# Fitting a Nanobody to a Basic, Partly Greasy Surface

How does a small binder hold a surface that is rich in positive charge but also has greasy and neutral polar patches? Acidic side chains can pair with the charges, yet each must reach its partner, and the patches between want contact of another kind. That is the problem posed by this target, an SH3b domain-containing protein from an unclassified Alkalinema. The binder is a nanobody, a single antibody domain that makes contact mainly through three loops, CDR1, CDR2 and CDR3.

Everything said here about structure and binding is inferred by computation; none of it has been observed in an experiment.

Target sequence: MILLAISPRAVANHAFYTKPEINSSGDYLTNAGPVQGSVSSGSLQAGALWRVVSSRLNCRQDSELTAAISRTFSQGTILQADLGRGGSDEVLYNAKDRQGKTWMRVRSRNGQSYQCYVRANKQYIQPVMTR

Starting binder sequence: QVQLVESGGGLVQAEGSLRLSCLVSGDTFSDNALGWYRQAPGKQREFVARILDPDDIKYADSVRGRFTISKDNSKKTLYLQMGSLQPEDTAVYYCRLYEEPDYWGQGTQVTVSS

In silico complex, binder last:
Amino acid sequence: MILLAISPRAVANHAFYTKPEINSSGDYLTNAGPVQGSVSSGSLQAGALWRVVSSRLNCRQDSELTAAISRTFSQGTILQADLGRGGSDEVLYNAKDRQGKTWMRVRSRNGQSYQCYVRANKQYIQPVMTR
Amino acid sequence: QVQLVESGGGLVQAEGSLRLSCLVSGDTFSDNALGWYRQAPGKQREFVARILDPDDIKYADSVRGRFTISKDNSKKTLYLQMGSLQPEDTAVYYCRLYEEPDYWGQGTQVTVSS
Repeated sequence: MILLAISPRAVANHAFYTKPEINSSGDYLTNAGPVQGSVSSGSLQAGALWRVVSSRLNCRQDSELTAAISRTFSQGTILQADLGRGGSDEVLYNAKDRQGKTWMRVRSRNGQSYQCYVRANKQYIQPVMTR
Repeated sequence: QVQLVESGGGLVQAEGSLRLSCLVSGDTFSDNALGWYRQAPGKQREFVARILDPDDIKYADSVRGRFTISKDNSKKTLYLQMGSLQPEDTAVYYCRLYEEPDYWGQGTQVTVSS
């Protein structure tokens, strides 16, 4: 019987995990980035770091504009993409709302979950870069 | 550059009707949810109704069956048809465009006299 099948996932590009996909409207389709955050629990998957570039950014209880706002971030705040426990490439995709807009679930830079979503568009957030 | 302008408020007797309008300037009208909120004197602003499209409408329990929200994409106008009005409906009514950040109109006064 064959050893573990080598899945197509094993050939995924390094860029898929370090460079987010962005569409022509500035929406980030994925939450990958070159700089990883930290987590306080070994059961959590560390996510890429993102910077709030707008003056304010609402974080909402669900991935939609009608969801209640649970907190608001200020410019310069560093967020971590919340991958939960990870284990699948699917957690690297940002949620889409009914209008096709993308949303990122976020933590603090050190992995404390906020249990909320931000609009994942370049006018509001951008990945933290190494250089 | 988005502006919301409410109109149609006024004084009406109990059991009467009013139709509020909210004209939305800018490019985002058709793609966004729009809603109505109200604030009575001394109270917090409260949700009244929201519409994304004809299949996605929500009402506060206090107005269900009496108020109808609608929008006209060609006129970029949100409407609130208010029927069976009671003195408890007296408030400033605000239009909201659900966006990041949210946009609000300046409000229109509705006064229901007994």

Residues are numbered sequentially along each chain, not by an antibody scheme. On the target, the positive charges at the site come from Arg56, Arg60, Arg98, Lys101 and Arg119. Around them lie Leu57, Leu65 and Ile69, which are greasy, and Asn58, Thr66, Gln99 and Tyr124, which can offer polar contacts. The starting binder is the first baseline. Each step tests one replacement on the current baseline, which changes only when a variant is predicted to do better.

## 1. R50V

Is the interaction with the target likely to be reinforced by R50V? Binder Arg50, in CDR2, lies against target Thr66. The replacement is shorter, greasy and uncharged.

Result: No, it is likely undermined, and by a large margin. The baseline stays. The model finds no placement of the variant that it can trust, so Val50 has no dependable contacts to describe. A likely reason is that valine is too short to cover Thr66 as arginine does.

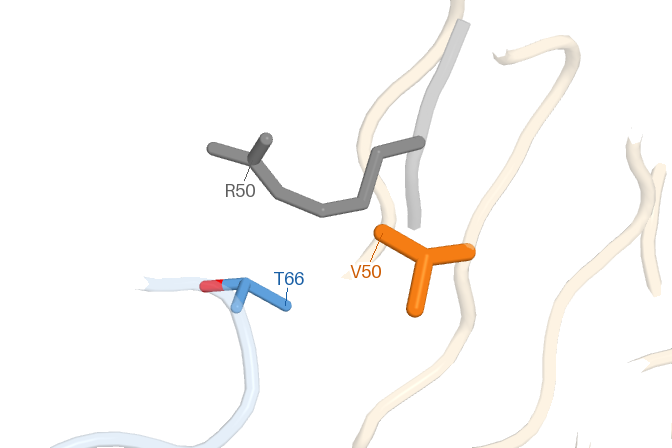
Close-up of R50V beside target Thr66, with the old side chain in gray, the new one in orange and the target in blue. Here and below, any dashes link polar atoms that lie close in one sampled model; the text follows the consensus of the predictions, so the two can differ.

## 2. P101L

Would P101L help or hurt the interaction with the target? Binder Pro101, in CDR3, only grazes target Asn58. Leucine is also greasy, but more flexible.

Result: Hurt, and severely, according to the prediction. The baseline is unchanged. No trustworthy binding arrangement emerges. So slight a contact does not explain so large a loss; perhaps the loop depends on proline's rigidity, though this is only an inference.

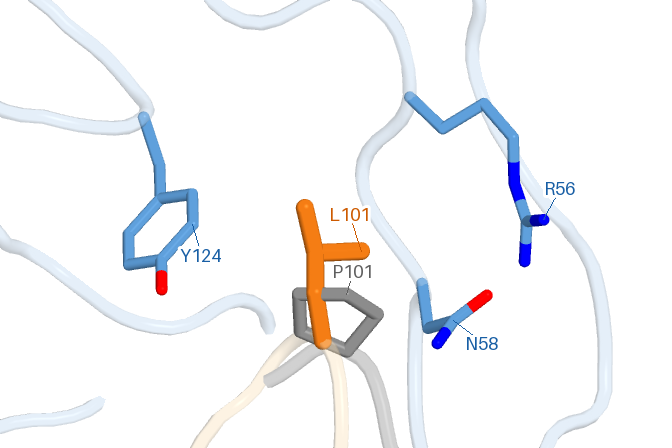
Close-up of P101L, with target residues Arg56, Asn58 and Tyr124.

## 3. R50S

What would you expect if R50S were applied to the binder and then tested against the target? This returns to binder Arg50 and its contact with target Thr66, now trying a small polar side chain.

Result: Expect much weaker binding, likely. The baseline holds. Again the model cannot settle on a convincing pose. Serine is polar where valine is greasy, yet both fail, which suggests that what they share, the loss of arginine's length and charge, matters here.

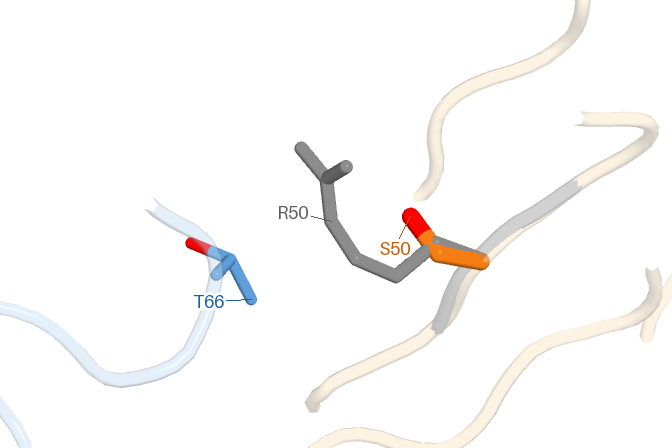
Close-up of R50S near target Thr66, the variant laid onto the earlier design's pose.

## 4. E100D

Could you say whether E100D is likely to hurt the interaction with the target? Binder Glu100, in CDR3, touches Leu57, Asn58, Arg119 and Tyr124 of the target. Its side chain pairs with the charge of Arg60 and hydrogen-bonds to both the side chain and the backbone of Asn58, while its own backbone hydrogen-bonds to Tyr124. Aspartate keeps the negative charge on a side chain one carbon shorter.

Result: Yes, it likely hurts it, and badly. The baseline remains. The predicted complex loses its definition, leaving no reliable contacts for Asp100. Since the charge is kept, the likely problem is reach.

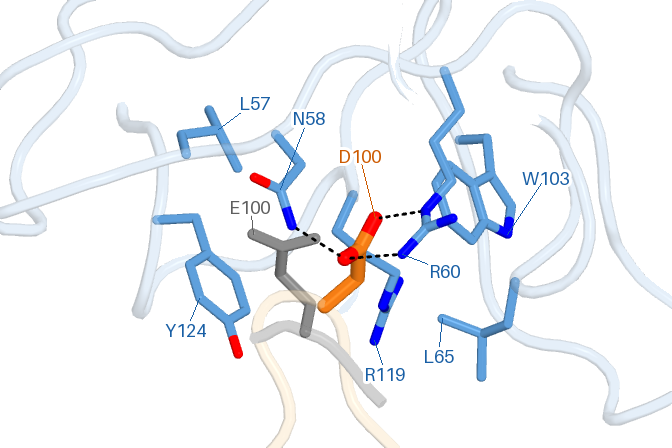
Close-up of E100D, with target residues Leu57, Asn58, Arg60, Leu65, Trp103, Arg119 and Tyr124.

## 5. Y98L

Compare the Y98L variant with the baseline: which is predicted to bind the target more tightly? Binder Tyr98, in CDR3, rests against target Leu65 and Thr66. Leucine stays greasy but gives up the aromatic ring and its hydroxyl group.

Result: The baseline does, by a wide margin, so it stays in place. The variant yields no pose worth relying on. Leucine probably offers too little surface to replace the broad ring over Leu65 and Thr66.

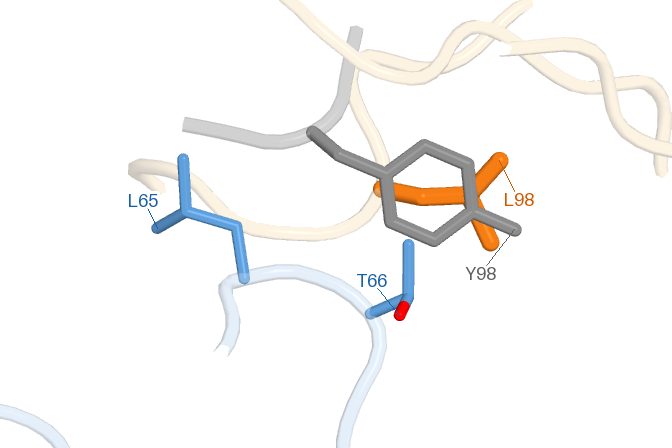
Close-up of Y98L with target Leu65 and Thr66, the variant laid onto the earlier design's pose.

## 6. D55R

What would you expect D55R to do to the strength of binding, if anything? Binder Asp55, in CDR2, has no lasting contact with the target. The replacement turns a negative charge into a positive one on a longer side chain.

Result: Probably strengthen it. The variant is predicted to be better and becomes the new baseline. Arg55 makes no lasting contact either, so the contacts do not explain the gain.

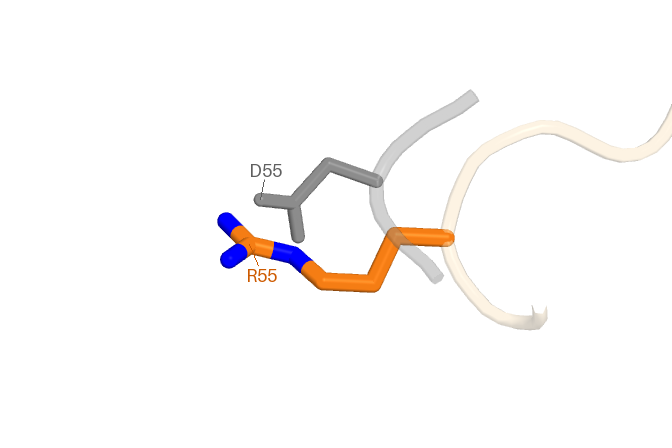
Close-up of D55R, where no target residue is close enough to be drawn.

## 7. E100V

Is the interaction with the target likely to be reinforced by E100V, now with Arg55 in the baseline? Binder Glu100 still touches Leu57, Asn58, Arg119 and Tyr124, pairs with Arg60, and hydrogen-bonds through its side chain to the backbone of Asn58. Valine is greasy and carries no charge.

Result: No, it is likely undermined, and heavily. The D55R design remains the baseline. No firm binding mode is predicted for the variant. Valine cannot pair with Arg60 or form the side-chain hydrogen bond, which probably accounts for much of the loss.

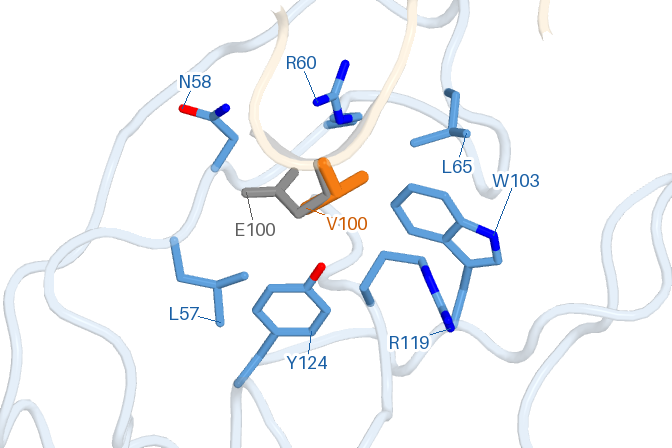
Close-up of E100V with target Leu57, Asn58, Arg60, Leu65, Trp103, Arg119 and Tyr124, the variant laid onto the earlier design's pose.

## 8. E100L

Would E100L help or hurt the interaction with the target? The binder's Glu100 has the same contacts as in the previous step, including the charge pair with target Arg60. Leucine is longer than valine but just as uncharged.

Result: Hurt, by a large predicted margin, and the baseline is kept. The model again gives no clear account of how the variant would sit. Extra greasy bulk does not seem to make up for the missing charge.

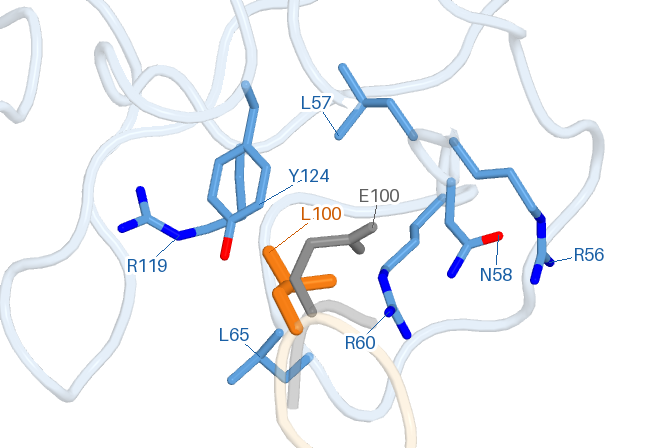
Close-up of E100L with target Arg56, Leu57, Asn58, Arg60, Leu65, Arg119 and Tyr124, the variant laid onto the earlier design's pose.

## 9. D56A

What would you expect if D56A were applied to the binder and then tested against the target? Binder Asp56, in CDR2, forms a salt bridge with target Arg98. Alanine removes the charge and most of the side chain.

Result: Expect weaker binding, likely. The loss is plain rather than drastic, and the baseline stands. Ala56 keeps no steady contact with the target, and the lost salt bridge is the probable cause.

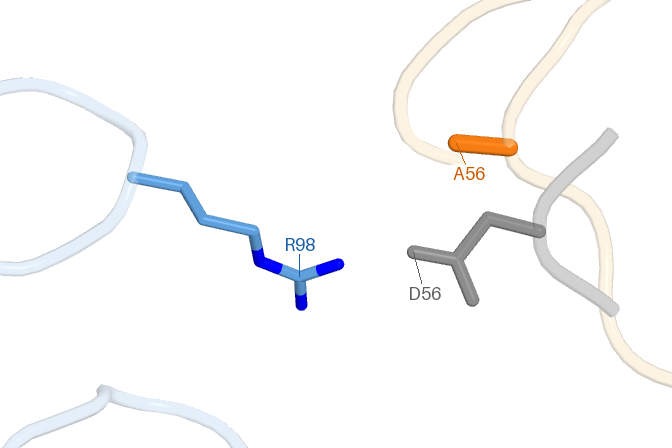
Close-up of D56A beside target Arg98.

## 10. R96K

Is R96K likely to hurt the interaction with the target? Binder Arg96, in CDR3, sits close to target Arg60, so two positive charges are near each other. Lysine keeps the positive charge but has a different end group.

Result: No, the interaction probably stays about the same, and the baseline is not replaced. Lys96 has no steady target contact. Little seems to hinge on which of these two positive side chains is present.

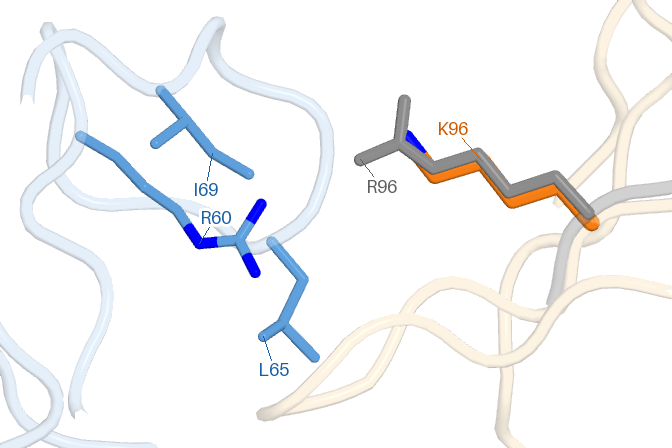
Close-up of R96K, with target residues Arg60, Leu65 and Ile69.

## 11. E100I

Compare the E100I variant with the baseline: which is predicted to bind the target more tightly? Binder Glu100 keeps its contacts with Leu57, Asn58, Arg119 and Tyr124 and its charge pair with Arg60. Isoleucine is another greasy, branched side chain.

Result: The baseline does, and by far, so it carries on. The variant's position on the target cannot be predicted with confidence. As with valine and leucine, the loss of charge and hydrogen-bonding ability is the likely reason.

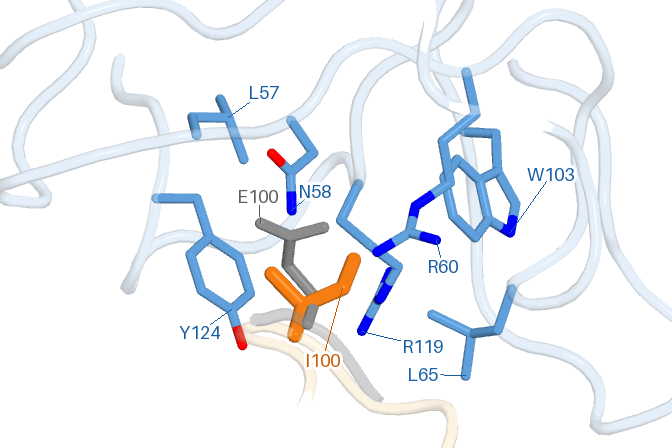
Close-up of E100I with target Leu57, Asn58, Arg60, Leu65, Trp103, Arg119 and Tyr124, the variant laid onto the earlier design's pose.

## 12. A33I

What would you expect A33I to do to the strength of binding, if anything? Binder Ala33, in CDR1, makes only slight contact with target Thr66. Isoleucine is much larger and greasy.

Result: Probably strengthen it. The variant is predicted to be better and becomes the baseline, keeping Arg55. Ile33 now lies against target Gln99, and binder Arg96 gains a side-chain hydrogen bond to the backbone of Leu65. The larger side chain probably fills space that alanine leaves open.

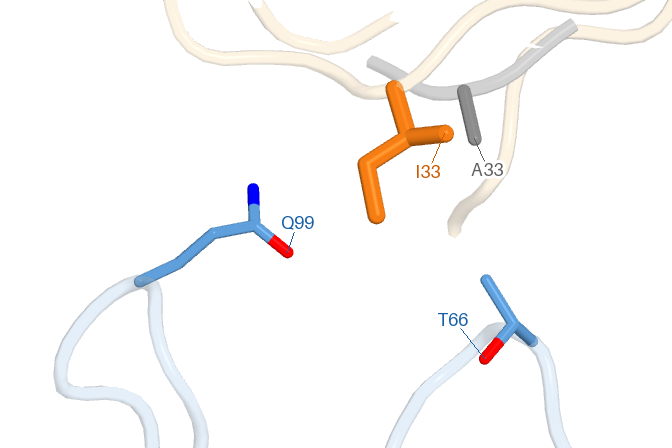
Close-up of A33I, with target residues Thr66 and Gln99.

## 13. N32D

Is the interaction with the target likely to be reinforced by N32D? Binder Asn32, in CDR1, just brushes target Gln99. Aspartate is similar in size but negatively charged.

Result: Yes, likely reinforced. This variant becomes the baseline, with Arg55 and Ile33 retained. Asp32 itself still only brushes Gln99. Elsewhere, binder Asp56 now also lies against Arg98, while Arg96 loses its hydrogen bond to Leu65. These mixed changes do not clearly explain the gain; the added negative charge may suit a basic surface.

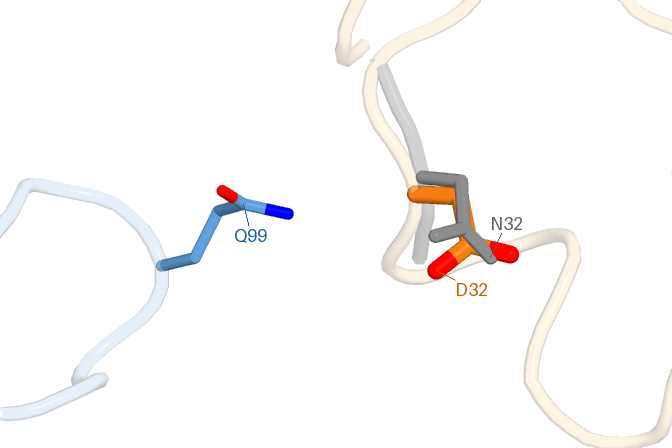
Close-up of N32D beside target Gln99.

## 14. E99A

Would E99A help or hurt the interaction with the target? Binder Glu99, in CDR3, has a salt bridge with target Lys101, and its backbone hydrogen-bonds to Arg60. Alanine removes the acidic group but leaves the backbone in place.

Result: Hurt, plainly though not drastically, by the prediction. The baseline stays. The backbone hydrogen bond to Arg60 survives, but the salt bridge is gone, and that is the likely cost.

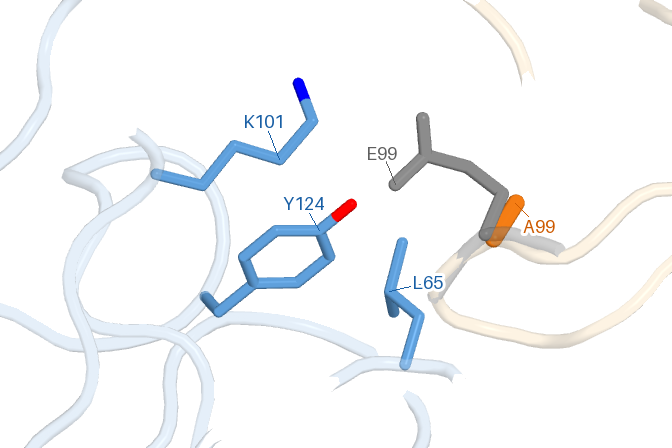
Close-up of E99A, with target residues Leu65, Lys101 and Tyr124.

## 15. D102Q

What would you expect if D102Q were applied to the binder and then tested against the target? Binder Asp102, in CDR3, forms a salt bridge with target Arg60. Glutamine is polar but neutral, and slightly longer.

Result: Expect much weaker binding, likely. The baseline is kept. The variant has no pose that the model supports firmly. Polarity alone probably cannot replace the negative charge facing Arg60.

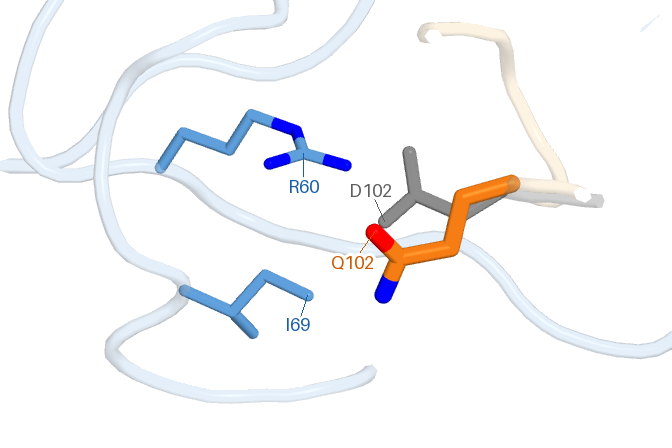
Close-up of D102Q, with target residues Arg60 and Ile69.

## The best design

The best design overall is the baseline left standing after the last step: the starting binder with N32D + A33I + D55R. It is predicted to be far better than the start, with a confidently modelled interface.

Final binder sequence: QVQLVESGGGLVQAEGSLRLSCLVSGDTFSDDILGWYRQAPGKQREFVARILDPRDIKYADSVRGRFTISKDNSKKTLYLQMGSLQPEDTAVYYCRLYEEPDYWGQGTQVTVSS

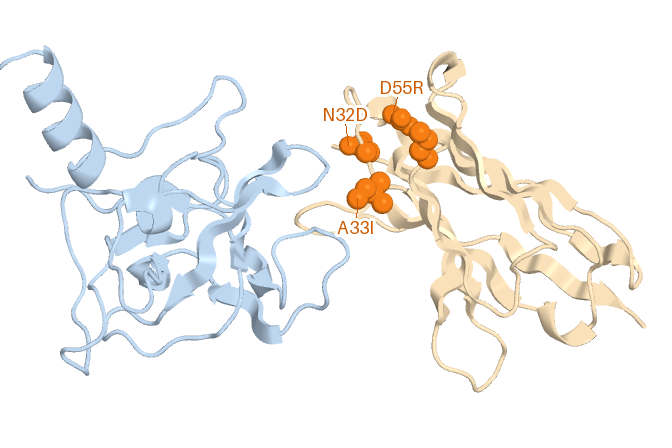
The whole final complex, with the target in pale blue, the binder in pale orange and the side chains that differ from the start as orange spheres.

## What this target wants from a binder

The predictions favor a CDR3 that meets the basic surface with well-placed acids. Position 100 is the most thoroughly tested: it wants glutamate, with both its charge and its length, since aspartate and three greasy side chains all fail badly. Position 102 favors aspartate over neutral glutamine, opposite Arg60. Glu99 and Asp56 also earn their places, pairing with Lys101 and Arg98, though losing either costs less.

Between the charges, shape matters. Position 98 favors tyrosine's broad ring over leucine, and position 50 favors a long arginine over short valine or serine. Position 33 rewards a larger greasy side chain. Pro101 is best left alone, though its slight contact does not say why. Position 96 accepts arginine or lysine about equally.

Two gains call for caution. Aspartate at position 32 and arginine at position 55 are each predicted to help, but their own contacts do not show how. What to avoid is clearer: trimming or neutralizing the acids that face the target's arginines and lysine, and shrinking the side chains that cover Thr66.